# Side-chain swaps in a minibinder against a Lachnospiraceae helix-turn-helix protein

A tyrosine near the end of a helix marks the binding site on this helix-turn-helix domain-containing protein from Lachnospiraceae, and two helices of a 91-residue minibinder meet over its ring. All structures here are computer models, and every effect on binding is predicted from them rather than measured.

Target: MKSFRETYESLKKGQRDATIAAKANLHKSTLSRIKNEVIPPKRDYLWSLAMALELTMDETDELFSSCGLCMASQYHLTDLEKEREDIIKECISAGKYSVVELDIRLYEAGYQPLGNKGTK

Starting binder: DEEEEEEDNEKIQRILRIFDENDGEVSEEVAEEFMELIEREMERFMKKYKSRSKGKGKGKKDFGKEVIKRLMQQYEQYLDIAEEAREKLKN

That tyrosine, the target's Y107, adjoins a largely nonpolar patch formed by V100, I104 and P113, with the acidic E101, D103 and E108 nearby. The binder's second and third helices cover this patch. The third continues across a more polar stretch of the target, from A22 to H27, while the first reaches the target's Q15, R16 and T19. Each variant is compared with the template, meaning the best design up to that point. Swaps always refer to binder residues.

## F45→W + K60→Q

F45, in the second helix, rests against the target's I104, while the loop residue K60 has no lasting contact. With both swaps, predicted affinity rises, and the variant becomes the template.

W45 touches the target's V100 as well as I104, and the binder's F63 and V67 also reach I104. Q60 stays free. The larger indole may cover the nonpolar patch more fully, although the effects of the two swaps cannot be separated.

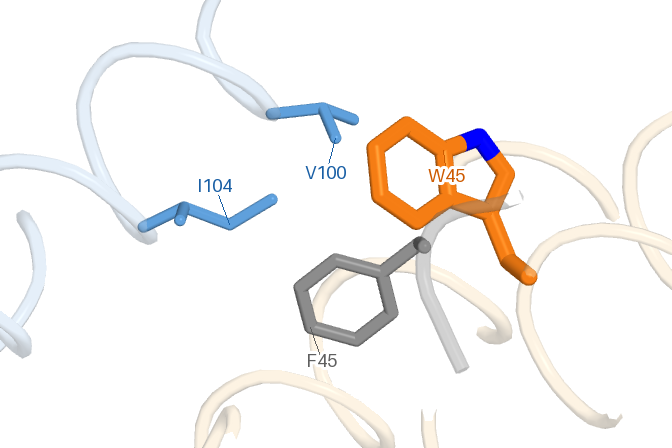
F45→W beside the target's V100 and I104, with the old side chain in gray, the new one in orange and target residues in blue. Here and below, any dashes link polar atoms that lie close in one sampled model; a bond that most other predictions lack is treated as absent in the text.

## F63→L

In the template, F63 of the third helix leans on the target's I104. The leucine variant is expected to be a weaker binder.

L63 lies instead against the target's Y107, G110, Y111 and Q112, and the binder's V67 also lets go of I104. The new contacts may not make up for leaving I104 less covered.

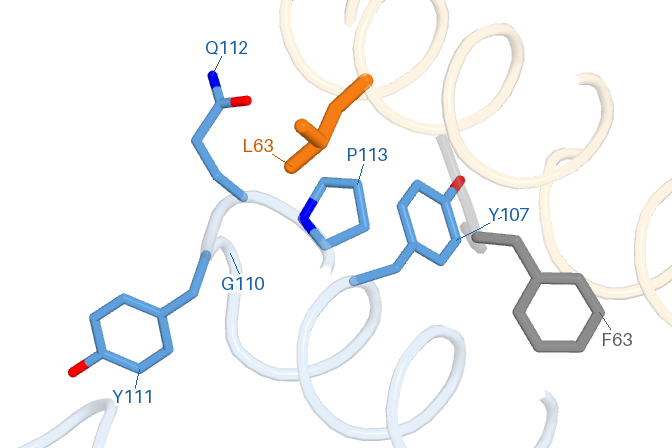
F63→L with the target's Y107 and G110 to P113, the old binder overlaid on the new pose.

## W45→Y

W45 spans the target's V100 and I104. Tyrosine here is predicted to impair binding.

Y45 keeps both partners and adds a hydrogen bond to the target's E101, but the binder's F63 and V67 lose I104. Ring size plausibly matters more here than an exposed hydrogen bond, which must compete with water.

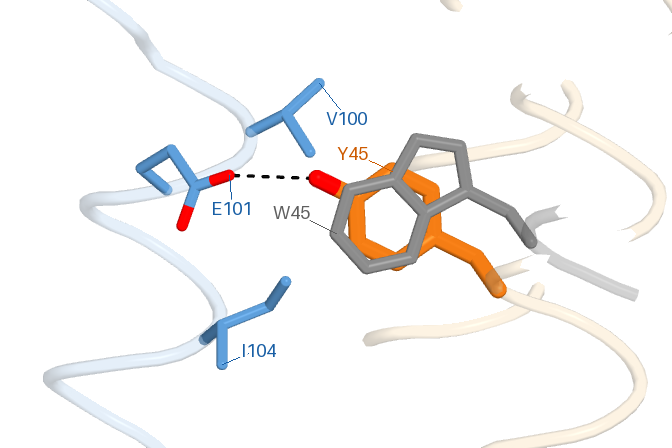
W45→Y beside the target's V100, E101 and I104.

## F63→Y

This swap adds a hydroxyl to the ring that touches the target's I104. Predicted affinity falls.

Y63 settles against the target's Y107, Y111, Q112 and P113, and the binder's V67 again loses I104. As with leucine, the shift toward the target's loop seems a poor trade in this template.

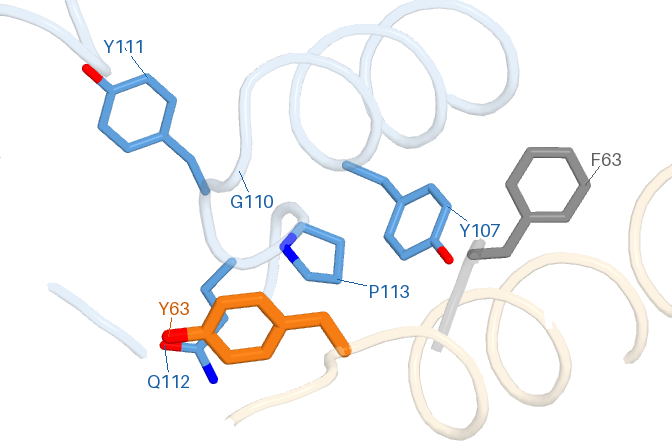
F63→Y with the target's Y107 and G110 to P113, the old binder superimposed on the new pose.

## Q74→L

Q74, in the third helix, hydrogen-bonds to the backbone of the target's A22 and K23 and lies against N25. The variant is predicted to bind worse.

L74 offers only a hydrogen bond from its own backbone to N25, and several binder residues slip off the target's I104. Backbone carbonyls at the end of a helix welcome a donor, so the missing amide is a likely cause.

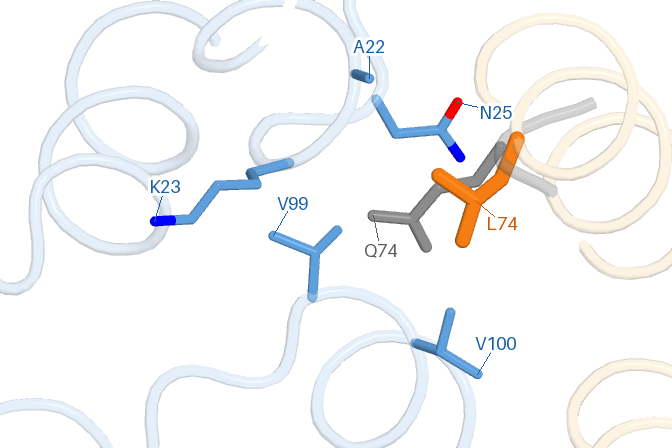
Q74→L near the target's A22, K23, N25, V99 and V100.

## D20→Q + V67→H

D20, in the first helix, touches the target's Q15 and hydrogen-bonds to T19 and the R16 backbone. V67, in the third, nestles among the target's D103, I104, Y107 and P113. Together the swaps are predicted to be very harmful.

Q20 trades the old hydrogen bonds for ones to the target's Q15 and K23. H67 bonds to the Y111 backbone and stays by Y107 and P113, but leaves D103 and I104. A polar ring may fit poorly where valine sat, though either swap could be responsible.

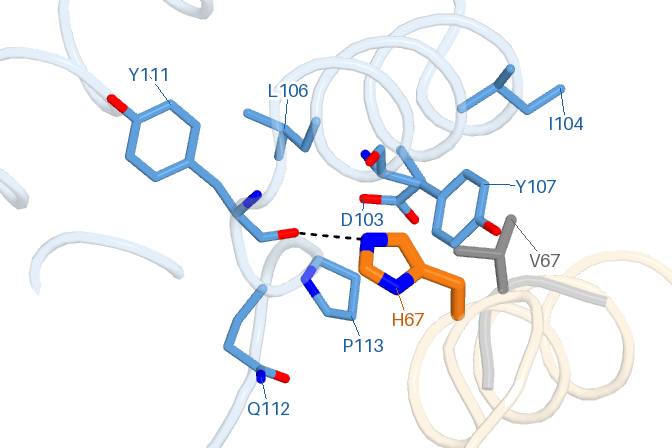
V67→H among target residues including D103, I104, Y107, Y111 and P113.

## R70→L

R70, in the third helix, forms a salt bridge with the target's D103, lies along P113 and L114, and hydrogen-bonds to the L114 backbone. With leucine, the design is expected to be a weaker binder.

L70 still touches D103 and keeps the main-chain bond to the target's N25. It has neither the charge for the salt bridge nor the reach for the L114 loop, which probably explains the result.

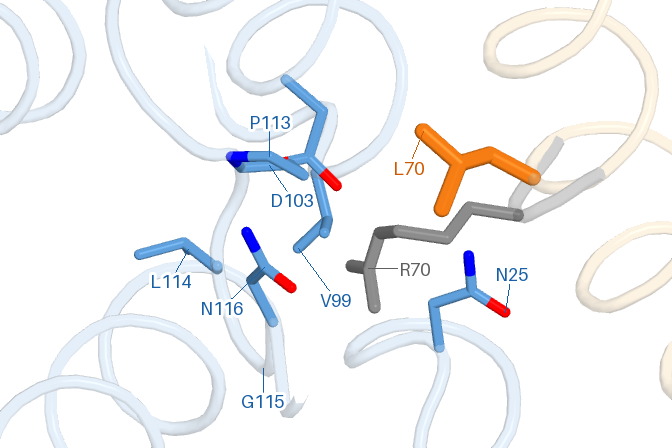
R70→L with the target's N25, D103 and P113 to N116.

## E66→Q + Q74→E

E66, in the third helix, touches the target's P113 and hydrogen-bonds to N116, while Q74 bonds to the backbone of A22 and K23. Predicted affinity falls sharply.

Q66 disengages, and E74 lies against the target's N25 and V100 without the bonds to A22 and K23. A carboxylate cannot donate to carbonyls, which fits the leucine result at 74, but E66→Q may share the blame.

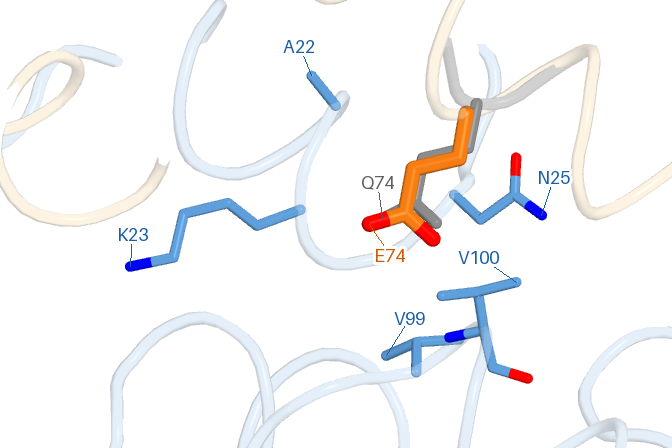
Q74→E near the target's A22, K23, N25, V99 and V100.

## R52→K

R52, in the second helix, makes a salt bridge with the target's E108. Lysine is predicted to be harmless but no improvement, so arginine stays.

K52 holds no persistent contact, suggesting that this salt bridge contributes little.

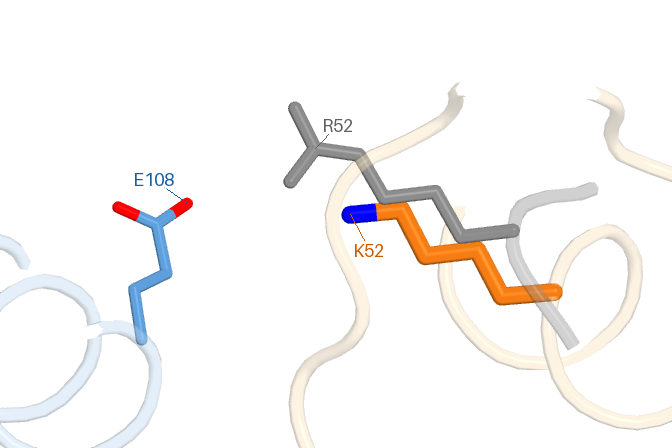
R52→K beside the target's E108.

## I81→Y

I81, in the third helix, only grazes the target's R16, A18, T19 and A22. The tyrosine variant is predicted to bind much worse.

Y81 presses against A18 and T19, while the binder's L16 loses the target's T19 and K23. The bulky ring may crowd this spot and dislodge the first helix.

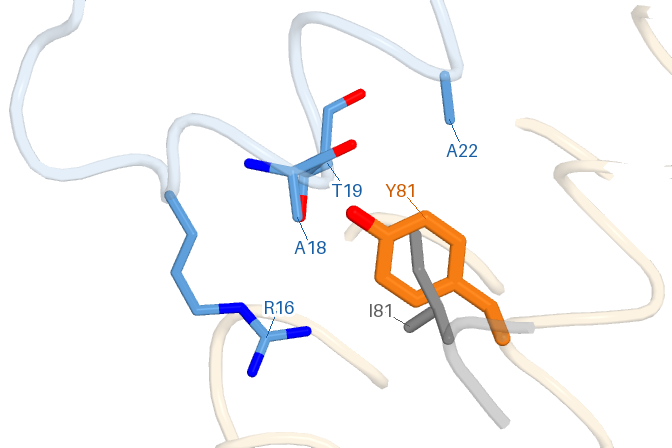
I81→Y with the target's R16, A18, T19 and A22.

## Q77→L

Q77, in the third helix, touches the target's A22 and hydrogen-bonds to N25. Leucine is predicted to improve binding and is carried into the template.

L77 gives up the hydrogen bond and rests against both A22 and N25, with the other contacts unchanged. Covering the alanine with a nonpolar side chain appears to be worth more than the polar bond.

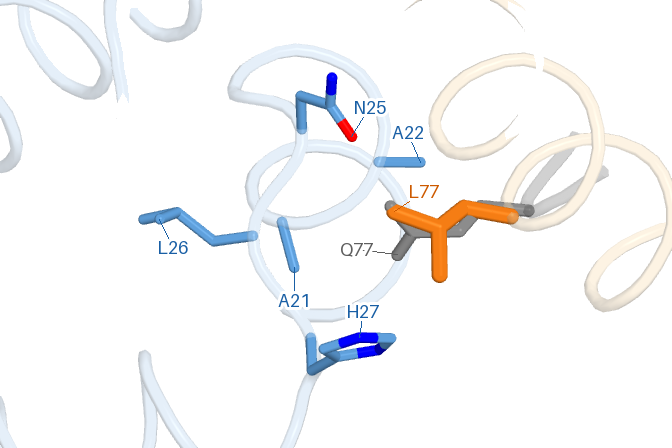
Q77→L beside the target's A21, A22 and N25 to H27.

## Q60→E

In the current template, the backbone of the loop residue Q60 hydrogen-bonds to the target's Y107. Predicted affinity is essentially unchanged with glutamate, and the swap is not kept.

E60 makes no stable contact, so the bond seems dispensable in this glycine-rich, probably flexible loop.

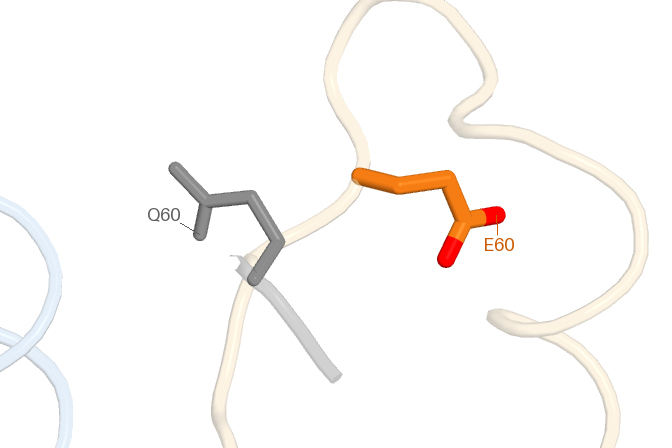
Q60→E, with the old binder overlaid on the new pose and no target residue near enough to draw.

## F63→K

F63 now touches only the target's Y107. The lysine variant is expected to be a stronger binder and becomes the template.

K63 runs along the target's Y107, G110, Y111 and Q112, and the binder's K48 gains a salt bridge with E101. Leucine reached the same residues in an earlier template and fared worse, so these contacts alone do not explain the result. A flexible chain with a positive tip may suit the carbonyl-rich end of the target's helix.

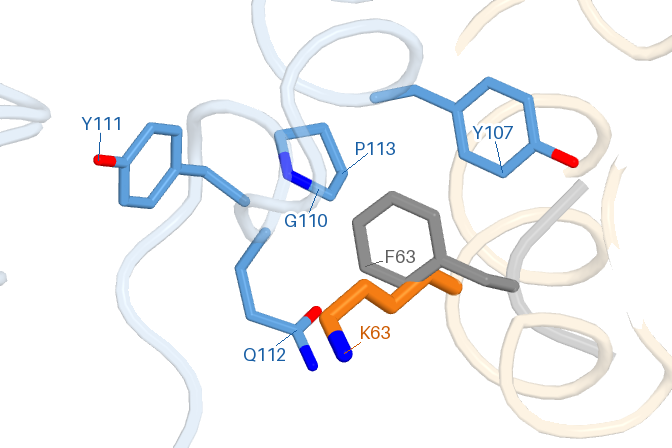
F63→K with the target's Y107 and G110 to P113.

## D23→G

The binder's D23, in a loop, just brushes the target's R16. Glycine is predicted to be harmful.

G23 is out of contact, and the binder's R52 loses a salt bridge to the target's E101. Removing a negative charge near R16, or loosening the loop, could be the cause.

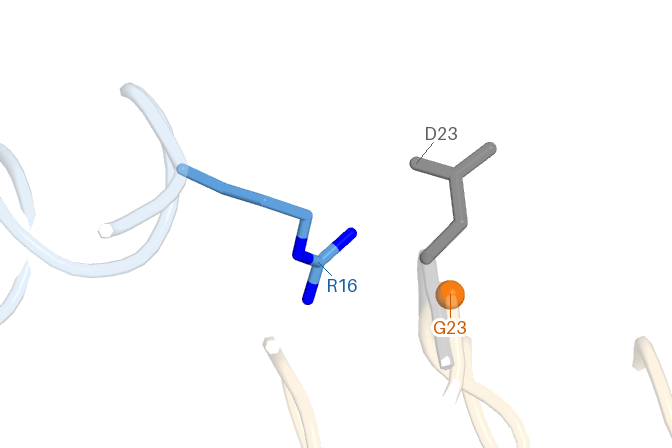
D23→G near the target's R16.

## N9→Y + Y78→F

N9, in the first helix, has no regular partner, while Y78, in the third, rests on the target's A22. The pair is predicted to impair binding severely.

Y9 hydrogen-bonds to the backbone of the target's Y97 and touches S98, and F78 contacts A22 and K23. The binder's Q74, however, loses its bond to the K23 backbone. The contacts do not clearly account for so large a drop or assign it to either swap.

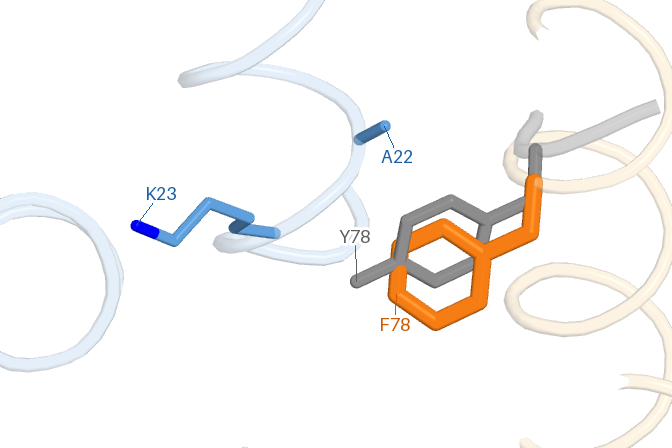
Y78→F beside the target's A22 and K23.

## N9→Y + F19→R

The unengaged N9 changes along with F19, a first-helix residue that skims the target's R16. This variant is predicted to bind worse.

Y9 hydrogen-bonds to the target's E54 and touches Y97 and S98. R19 remains at the margin of R16 and T19, and the binder's D20 loses its salt bridge to R16. The added positive charge may disturb that pairing. Tyrosine at 9 is also suspect, but is never tested alone.

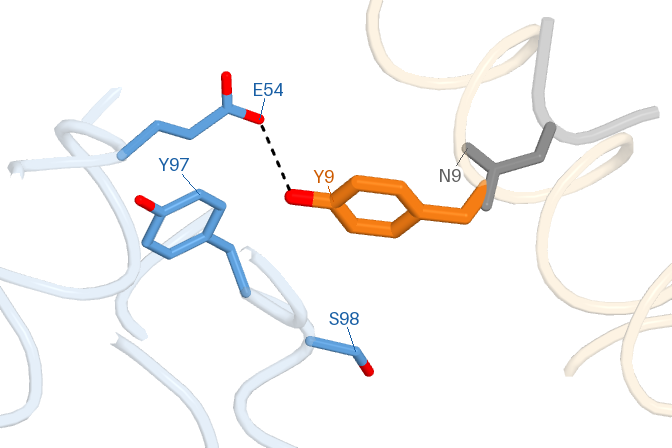
N9→Y with the target's E54, Y97 and S98.

## K88→E

K88, late in the third helix, makes no sustained contact with the target. Reversing its charge lowers predicted affinity.

E88 is equally detached, but the binder's E84 switches its salt bridge from the target's R16 to K28. Any effect is probably indirect, perhaps through repulsion between E88 and E84 one turn away.

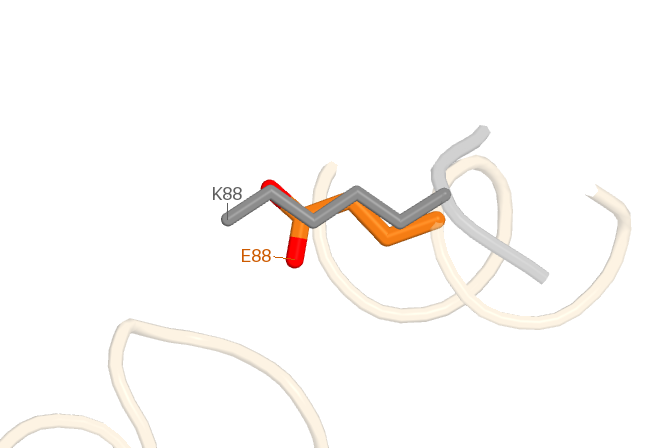
K88→E, with no target residue close enough to draw.

## G24→D

The binder's loop residue G24 lies at the fringe of the target's R16. Aspartate leaves predicted affinity about the same and is not adopted.

D24 finds no partner. The binder's D23 takes over the salt bridge to R16 from D20 and E84, apparently an even exchange.

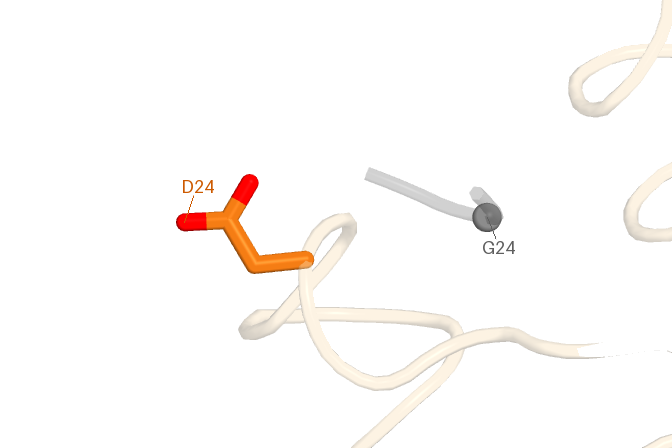
G24→D, with the old binder superimposed on the new pose and no target residue within drawing range.

## The final design

The best design carries F45→W + K60→Q + F63→K + Q77→L. It is predicted to bind far better than the starting design, and its interface is modelled with confidence.

Final binder: DEEEEEEDNEKIQRILRIFDENDGEVSEEVAEEFMELIEREMERWMKKYKSRSKGKGKGQKDKGKEVIKRLMQQYELYLDIAEEAREKLKN

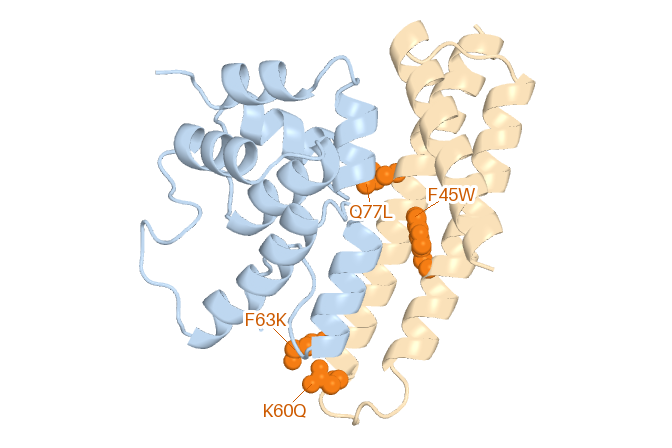
The final complex, with the target in pale blue, the binder in pale orange and the side chains that differ from the start as orange spheres.

## What the predictions favor

The third helix carries most of the modelled interface. The predictions favor arginine at binder position 70, pairing with the target's D103 and reaching the L114 backbone, and glutamine at 74, donating to the backbone of A22 and K23. Leucine impairs predicted binding at both positions, yet helps at 77, where it covers the target's A22 and N25. Lysine is preferred at 63, beside the target's Y107 and the following loop, where leucine and tyrosine both fall short of phenylalanine.

In the second helix, tryptophan at 45 is favored over tyrosine against the target's V100. Valine at 67 and aspartate at 20 seem worth keeping, though they are only changed together. Positions 24, 52 and 60 tolerate the swaps tried.

The predictions argue against a bulky ring at 81, glycine at 23 and glutamate at 88, and, less directly, against tyrosine at 9 and an acid at 74. Extra contacts are no assurance of higher predicted affinity, especially when they come at the cost of existing ones.